User: I have a sulfurtransferase from Gammaproteobacteria, possibly a single domain of it, and a nanobody designed against it.

Target: MTADIAFDAYGFLTDPEAWNEEVAQAIAEKLGLGRLTEDHWNIIGYVREHYLKTGAIHPPEEICHRFHLDKRCIWQLFKGPLELWKVAGLPYPGAEAYTYMADMEPPA

Starting nanobody: QVQLVESGGGLVQVGGSLRLSCVVSGSSFRIFSIGWYRQAPGKRREMVADIFLGLPPEYAGSVKGRFTISRDNAKKTSYLQMNNVKPEDTGVYYCRLFSSGEYWGQGTQVTVSS

This is the structural model for those sequences.
Amino acid sequence: MTADIAFDAYGFLTDPEAWNEEVAQAIAEKLGLGRLTEDHWNIIGYVREHYLKTGAIHPPEEICHRFHLDKRCIWQLFKGPLELWKVAGLPYPGAEAYTYMADMEPPA
Amino acid sequence: QVQLVESGGGLVQVGGSLRLSCVVSGSSFRIFSIGWYRQAPGKRREMVADIFLGLPPEYAGSVKGRFTISRDNAKKTSYLQMNNVKPEDTGVYYCRLFSSGEYWGQGTQVTVSS
Repeated sequence: MTADIAFDAYGFLTDPEAWNEEVAQAIAEKLGLGRLTEDHWNIIGYVREHYLKTGAIHPPEEICHRFHLDKRCIWQLFKGPLELWKVAGLPYPGAEAYTYMADMEPPA
Repeated sequence: QVQLVESGGGLVQVGGSLRLSCVVSGSSFRIFSIGWYRQAPGKRREMVADIFLGLPPEYAGSVKGRFTISRDNAKKTSYLQMNNVKPEDTGVYYCRLFSSGEYWGQGTQVTVSS
């Protein structure tokens, strides 16, 4: 790990290029997720590539469906969409997107 | 650091077959996707095929049924099998990898001759 991994005041990684597997695992530990499993990694990589390519936020239910997981998989695996975003090392998404992710409730 | 080296390009006759390889080398890292893009002269680089970890392969409509992407995890190698090639398949084929970010190879030329 190089010396300068920086987070902003809201806890988001400031430089997406500083992200790697060790950084992701360290964030996951701070969020209480424990060791990341293969299902975690598949979803992390998928969300990260989608955002870096398109600038769009992928809806959680579509992610879970695509990987043939339970519809609540983002809450089961990451405790929520905001935590997933942080583990994926993505930058502060802006006030509207932040509120959207923070306030989203798991499907019934 | 991370390097992608394409090989297997060359001259192929219309209706023929060609197999491209992309060898990934460098530091240990997690690969989330690997794929193939192509660029013909004067055109934009376009997706040909992609494998995202845990998902089925995706293909451009123009190559479905003719091209097959595969991957050998032990050799850290991706393959693009090109069958029934057409003149419009001519171009430079680039390997693309997504890990912590996006990485590209140098490209390998494929020329389809009649």

How does the design sit?

Expert: The structures and binding outcomes here are computed predictions, not measurements. Numbering runs sequentially along each chain, not by an antibody scheme.

The nanobody covers a mostly helical surface. In CDR1, R30 and F32 pack on target W41, with R30 also forming a salt bridge to target E21. In CDR2, F52 and L55 lie against target Y46 and F67, and E58 pairs with target R66. In CDR3, F98 rests on target R48, E49 and L52, while S100 touches target W19. Binder S33 and R96 both engage target E49, and framework Y37 hydrogen-bonds to target K53.

Each mutant is compared with the parent sequence, the best nanobody so far.

User: Does F52I/F98N favour binding or disfavour it?

Expert: Disfavours it, by prediction, so the parent stays. F52 lies across target G45, Y46, E49 and F67, and F98 across R48, E49 and L52. The mutant has no reliable placement. Losing two broad rings probably costs packing, though their shares cannot be separated.

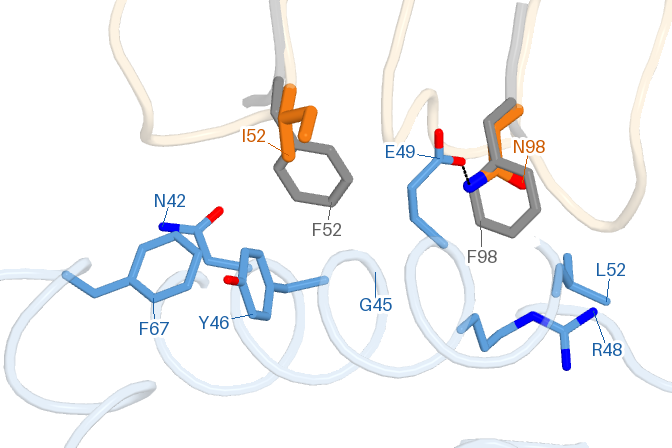
F52I/F98N near target G45, Y46, R48, E49, L52 and F67, with old side chains gray, new ones orange and target residues blue. Here and below, any dashes link polar atoms that lie close in one sampled model; only those that persist from model to model count as bonds in the text.

User: Does F32Y/L53R help or hurt?

Expert: It is predicted to help, and becomes the parent sequence. Y32 keeps the packing on target W41 and G45, trading a W19 contact for a hydrogen bond to E21. In CDR2, L53 only grazes target N42 and F67, whereas R53 forms a salt bridge with E38 and packs and hydrogen-bonds with N42. Binder F52 loses its contact with target E49. Either mutation could explain the gain.

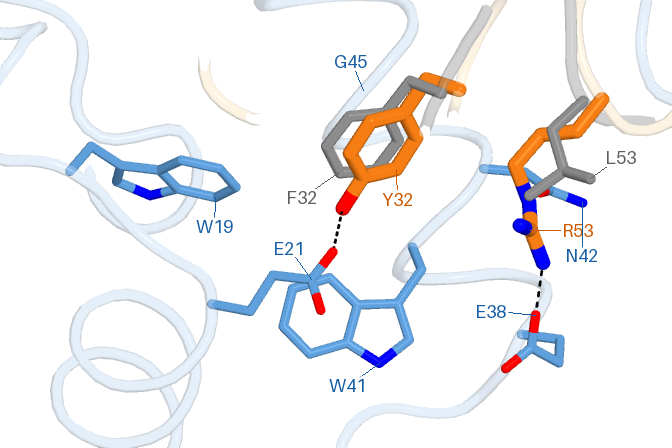
F32Y/L53R near target W19, E21, E38, W41, N42 and G45.

User: Would S28N/R30K strengthen how the binder grips the target?

Expert: No, predicted binding stays roughly where it was, and neither mutation is kept. CDR1 position 28 makes no lasting contact either way. K30 still packs on target E21 and W41 but lacks arginine's salt bridges to E21 and E38. Binder R53 also stops packing on target N42.

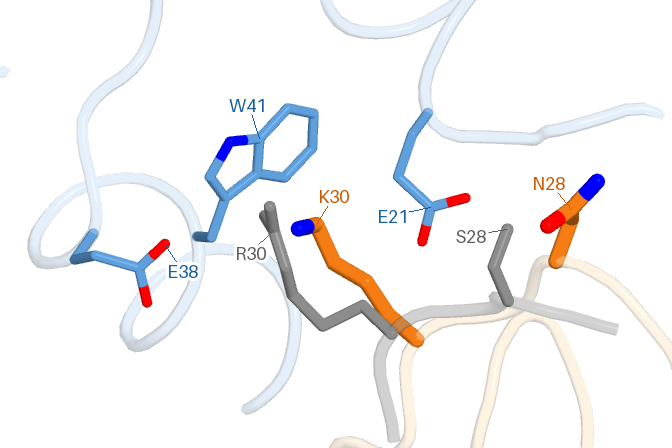
S28N/R30K near target E21, E38 and W41.

User: Is R30K alone deleterious to binding?

Expert: No, it is predicted to be neutral, and the parent stands. Again the packing survives without the salt bridges, suggesting that they add little. The hydrogen bond from binder Y37 to target K53 also disappears.

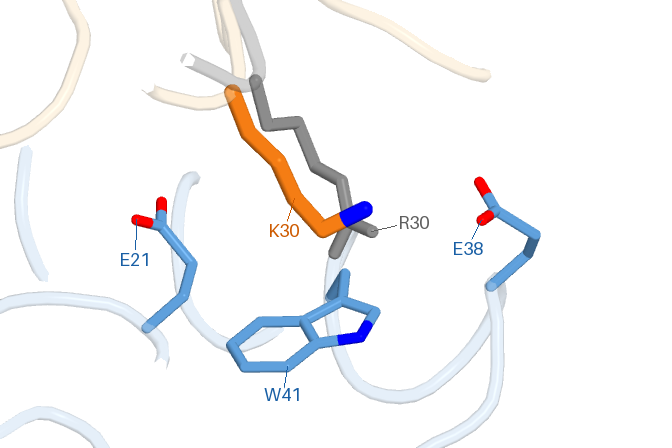
R30K near target E21, E38 and W41.

User: Does Y32F/S100T favour binding or disfavour it?

Expert: Neither, it seems from the prediction, so the parent is unchanged. F32 gives up the hydrogen bond to target E21 and regains W19. T100 keeps serine's packing on target W19 and backbone hydrogen bond to R48, and, one methyl group larger, also touches N20.

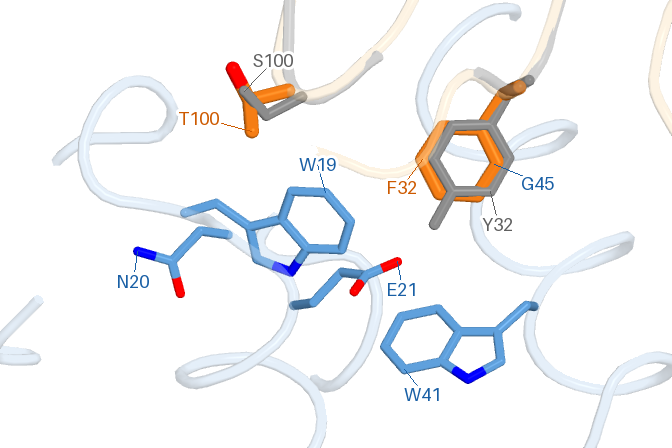
Y32F/S100T near target W19, N20, E21, W41 and G45.

User: Does S28N by itself help or hurt?

Expert: Neither, as modelled, and it is not retained. Serine and asparagine both lack a steady partner on the target, which fits the indifference.

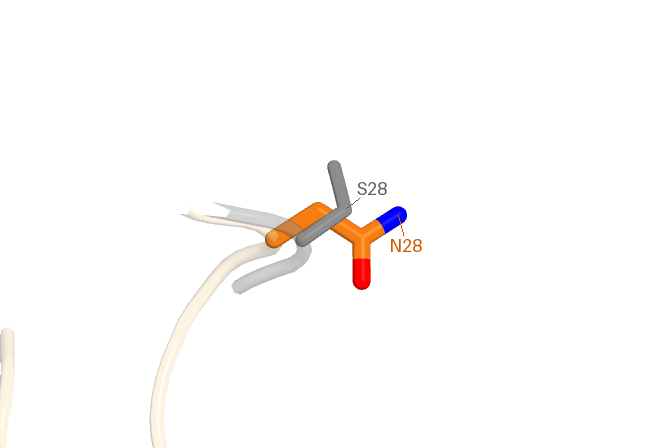
S28N, with no target residue close enough to draw.

User: Would F52Q/S100V strengthen the grip?

Expert: No, it greatly weakens the predicted grip and is dropped. No dependable pose emerges. Polar glutamine seems a poor substitute for a ring against target G45, Y46 and F67. Valine removes the hydroxyl of S100, beside target W19 and R48, and may contribute too.

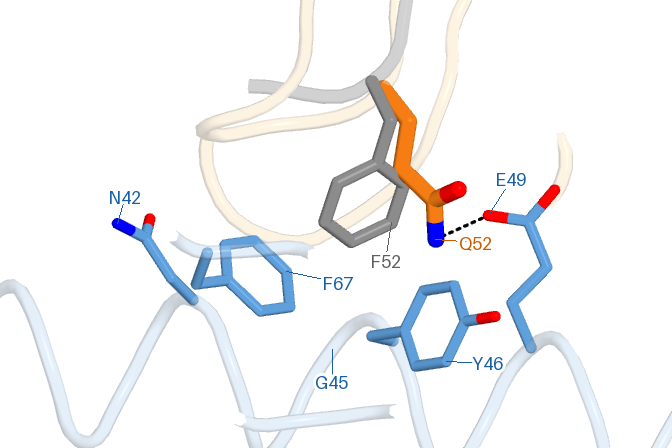
F52Q near target N42, G45, Y46, E49 and F67.

User: Is Y32F alone deleterious?

Expert: No, it is neutral in the prediction, so Y32 stays. The ring packs on target W19, W41 and G45, while hydrogen bonds from binder 32 to target E21 and binder Y37 to target K53 are lost. Since undoing F32Y costs so little, L53R probably supplies most of that pair's gain.

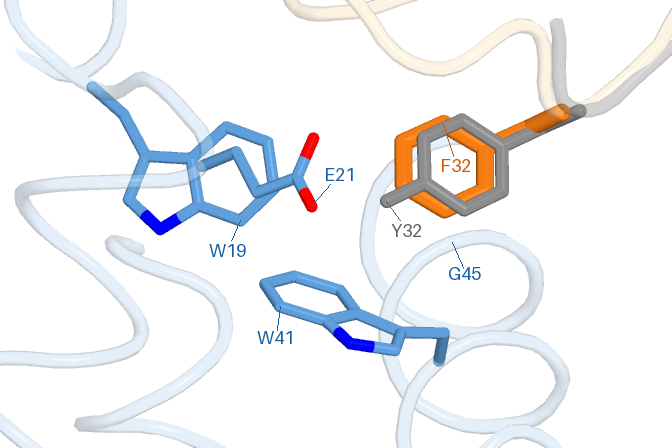
Y32F near target W19, E21, W41 and G45.

User: Does F98L favour binding or disfavour it?

Expert: It strongly disfavours predicted binding and is discarded. F98 spans target R48, E49 and L52, but with leucine the complex is no longer confidently placed. Hydrophobicity alone appears insufficient, and the ring's broad, flat face is probably what suits this spot.

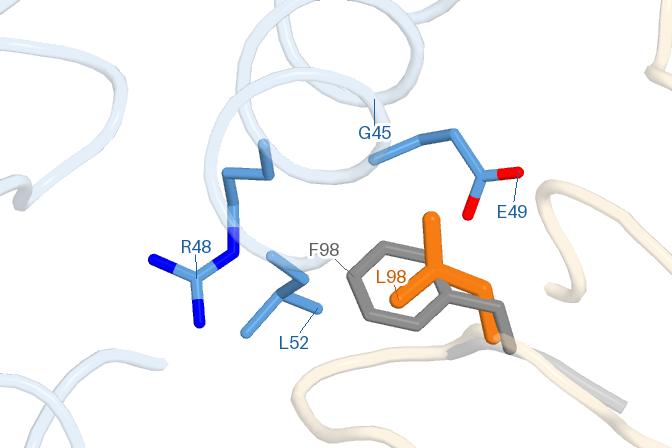
F98L near target G45, R48, E49 and L52.

User: Does F29H help or hurt?

Expert: Helps, according to the model, and it joins the parent sequence. In CDR1, F29 has no persistent target contact, whereas histidine's polar ring hydrogen-bonds to target E21, a plausible source of the gain. Binder F52 regains target E49, although binder R30 loses its salt bridge to E21 and binder Y37 its bond to target K53.

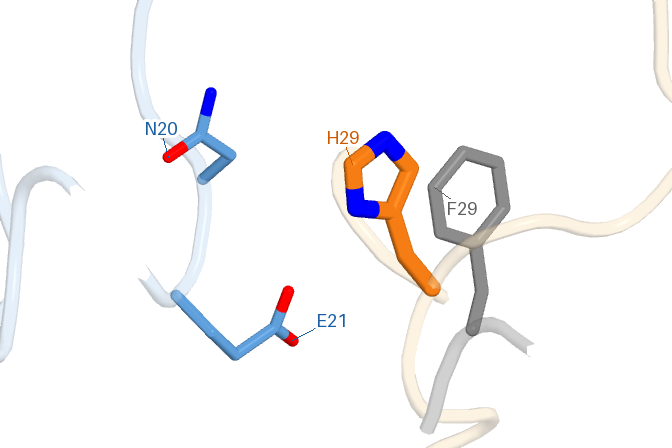
F29H near target N20 and E21.

User: Would R30Y/S100T strengthen the grip?

Expert: Yes, it strengthens predicted binding, and both mutations carry forward. Y30 gives up arginine's salt bridge to target E38, keeps the packing on E21 and W41, and adds a backbone hydrogen bond to E21. T100 again adds target N20. A ring may suit W41 well, and S100T brings no evident gain when paired with Y32F, but neither mutation is tested alone.

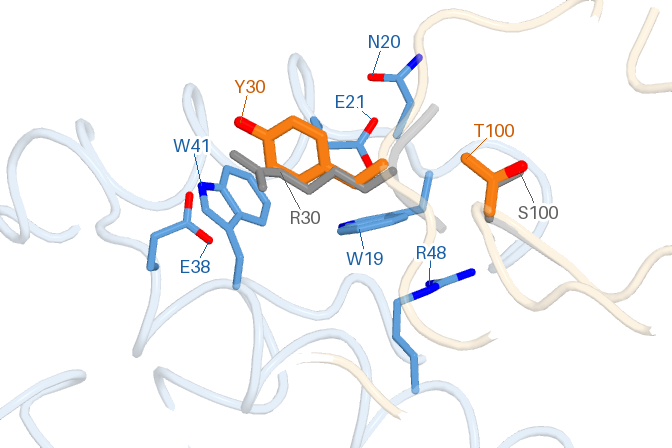
R30Y/S100T near target W19, N20, E21, E38, W41 and R48.

User: Is Y30W/S33R deleterious?

Expert: Yes, it is predicted to be severely deleterious, and the parent holds. Y30 fits against target E21 and W41, and S33 now just brushes target E49. Both replacements are bulkier, so crowding could explain why no convincing pose is found, but either might be responsible.

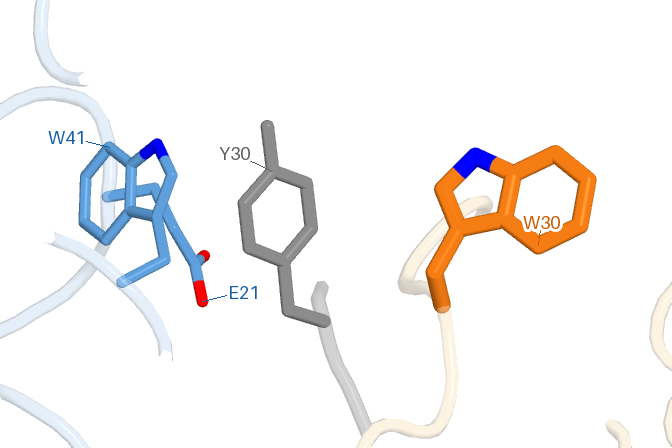
Y30W, laid onto the parent's pose, near target E21 and W41.

User: Does Y30H/R53F favour binding or disfavour it?

Expert: Disfavours it heavily in the prediction, so it is set aside. The mutant's placement is uncertain. Phenylalanine cannot reproduce R53's salt bridge to target E38 or hydrogen bond to N42, and histidine offers target W41 a smaller ring. Both could matter.

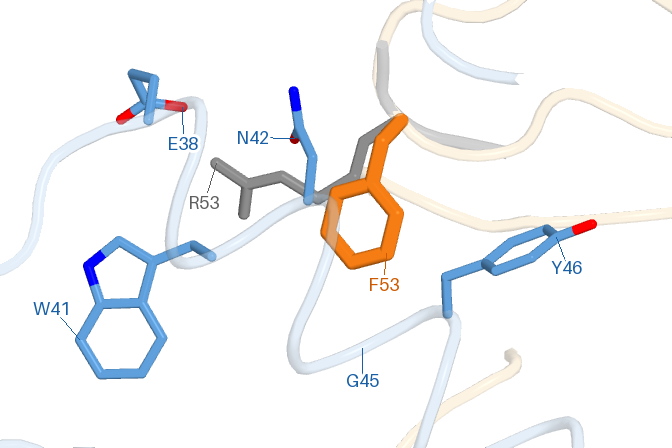
R53F, laid onto the parent's pose, near target E38, W41, N42, G45 and Y46.

User: Does F98D help or hurt?

Expert: It is predicted to hurt badly and is not kept. No trustworthy pose remains. Aspartate removes the ring from target R48, E49 and L52 and could be repelled by E49. Since uncharged leucine also fares badly, losing the ring may be explanation enough.

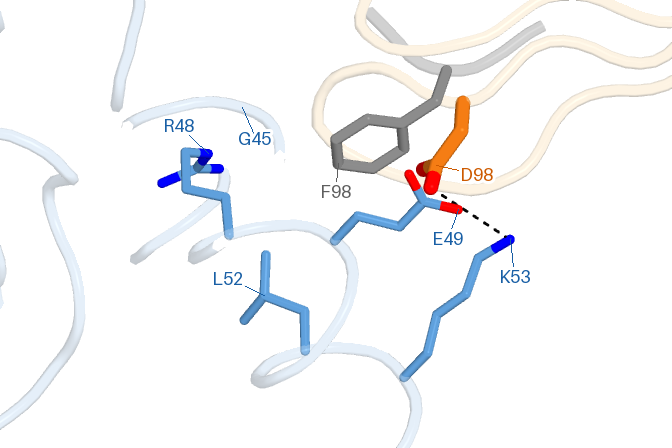
F98D near target G45, R48, E49, L52 and K53.

User: Would Y30M/Y32L strengthen the grip?

Expert: No, the modelled grip is far weaker, and both tyrosines stay. Between them they cover target W19, W41 and G45, and each hydrogen-bonds to E21. The mutant cannot be placed with confidence. Position 30 tolerates non-aromatic residues in earlier designs, which casts suspicion on Y32L without isolating it.

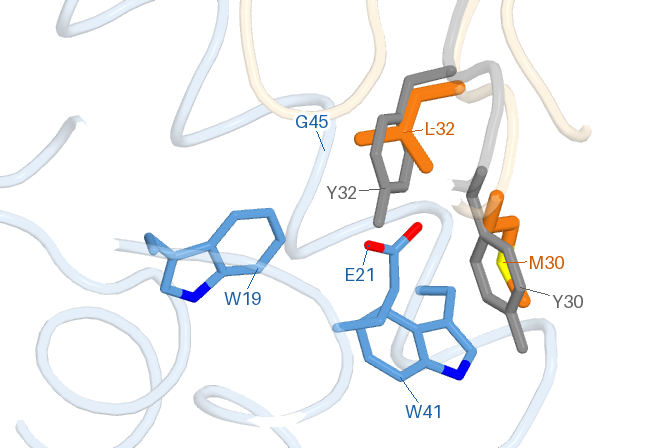
Y30M/Y32L near target W19, E21, W41 and G45.

User: Is Y32F/R96I deleterious?

Expert: Yes, highly deleterious by prediction, leaving the parent in place. F32 packs on target W19, W41 and G45 without bonding to E21. I96 makes no steady contact, losing arginine's salt bridge to target E49. Binder E102 gains a salt bridge to target K53, and binder H29 stops packing on target N20. Y32F is neutral in an earlier parent, so R96I is the likelier cause.

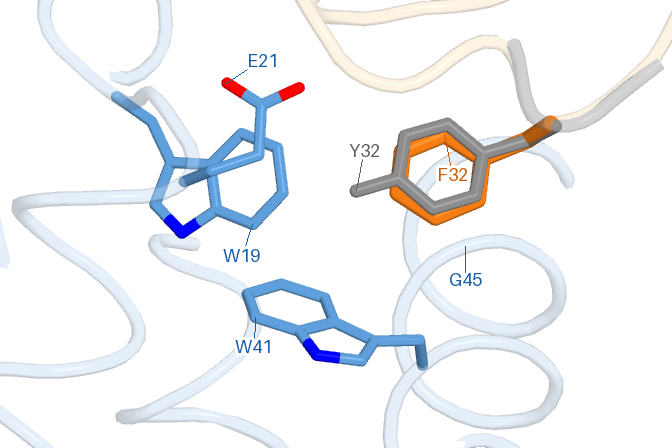
Y32F near target W19, E21, W41 and G45.

User: Does L55R/R96L favour binding or disfavour it?

Expert: Sharply disfavours it, as computed, and neither is adopted. L55 normally nestles against target Y46, R66 and F67, where arginine would bring like charges together. Leucine at 96 cannot form the salt bridge to target E49. With no reliable pose, these explanations remain inferences.

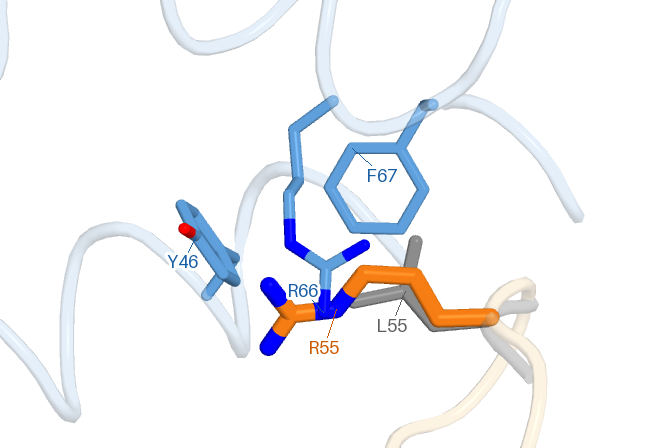
L55R, laid onto the parent's pose, near target Y46, R66 and F67.

User: Does Y30V/R96G help or hurt?

Expert: Hurts, by a large predicted margin, so the parent remains. V30 still touches target E21 but loses the backbone hydrogen bond and the W41 packing. G96 has no steady contact. Binder Y32 and R53 lose packing on target W19 and N42, respectively. Binder E102 again pairs with target K53, apparently too little to compensate.

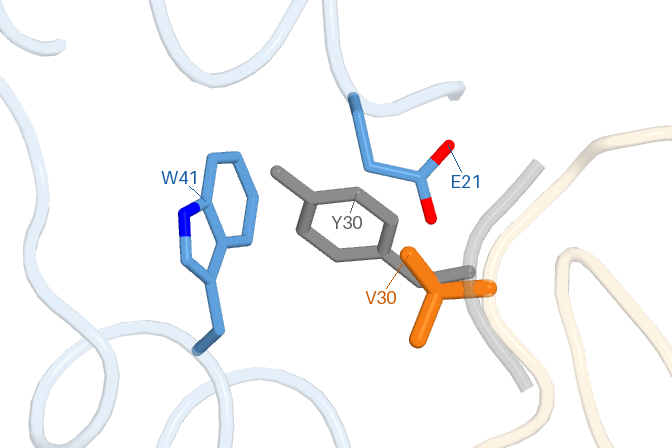
Y30V near target E21 and W41.

User: Which design is best overall?

Expert: The one carrying F29H/R30Y/F32Y/L53R/S100T. It is predicted to bind far better than the start, with a confidently modelled interface.

Final nanobody: QVQLVESGGGLVQVGGSLRLSCVVSGSSHYIYSIGWYRQAPGKRREMVADIFRGLPPEYAGSVKGRFTISRDNAKKTSYLQMNNVKPEDTGVYYCRLFSTGEYWGQGTQVTVSS

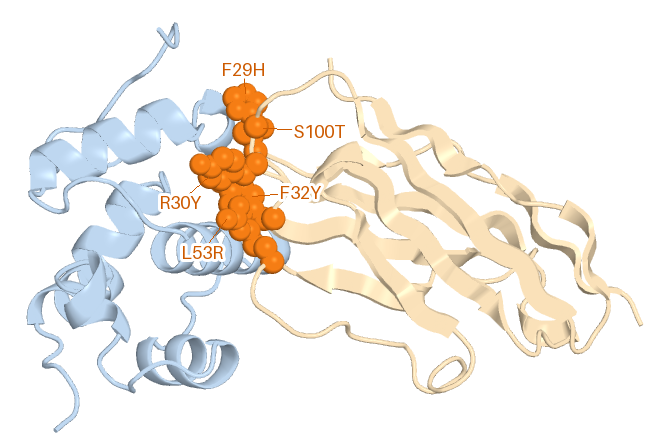
The final complex, with the target pale blue, the binder pale orange and side chains that differ from the start as orange spheres.

User: What does this target want from a binder?

Expert: The predictions favour aromatic packing supported by well-placed polar contacts. Binder F98 is the clearest case, covering target R48, E49 and L52. F52 and L55 supply hydrophobic contact with target Y46 and F67, though they are only changed alongside other positions.

Around target W19, E21 and W41, the predictions favour a hydrogen-bonding histidine at binder 29, tyrosine at 30, and tyrosine or phenylalanine at 32. Serine or threonine suits binder 100, while 28 seems to matter little.

The target's acidic residues appear to want arginines, binder R53 for E38 and binder R96 for E49. Every mutant lacking R96 is predicted to fare far worse, despite that arginine's closeness to positively charged target K53, although each carries a second mutation.

The predictions argue against removing the ring at 98 or 52 and against giving up either arginine. More tentatively, they discourage leucine at 32, a positive charge at 55, and extra bulk at 30 and 33 together.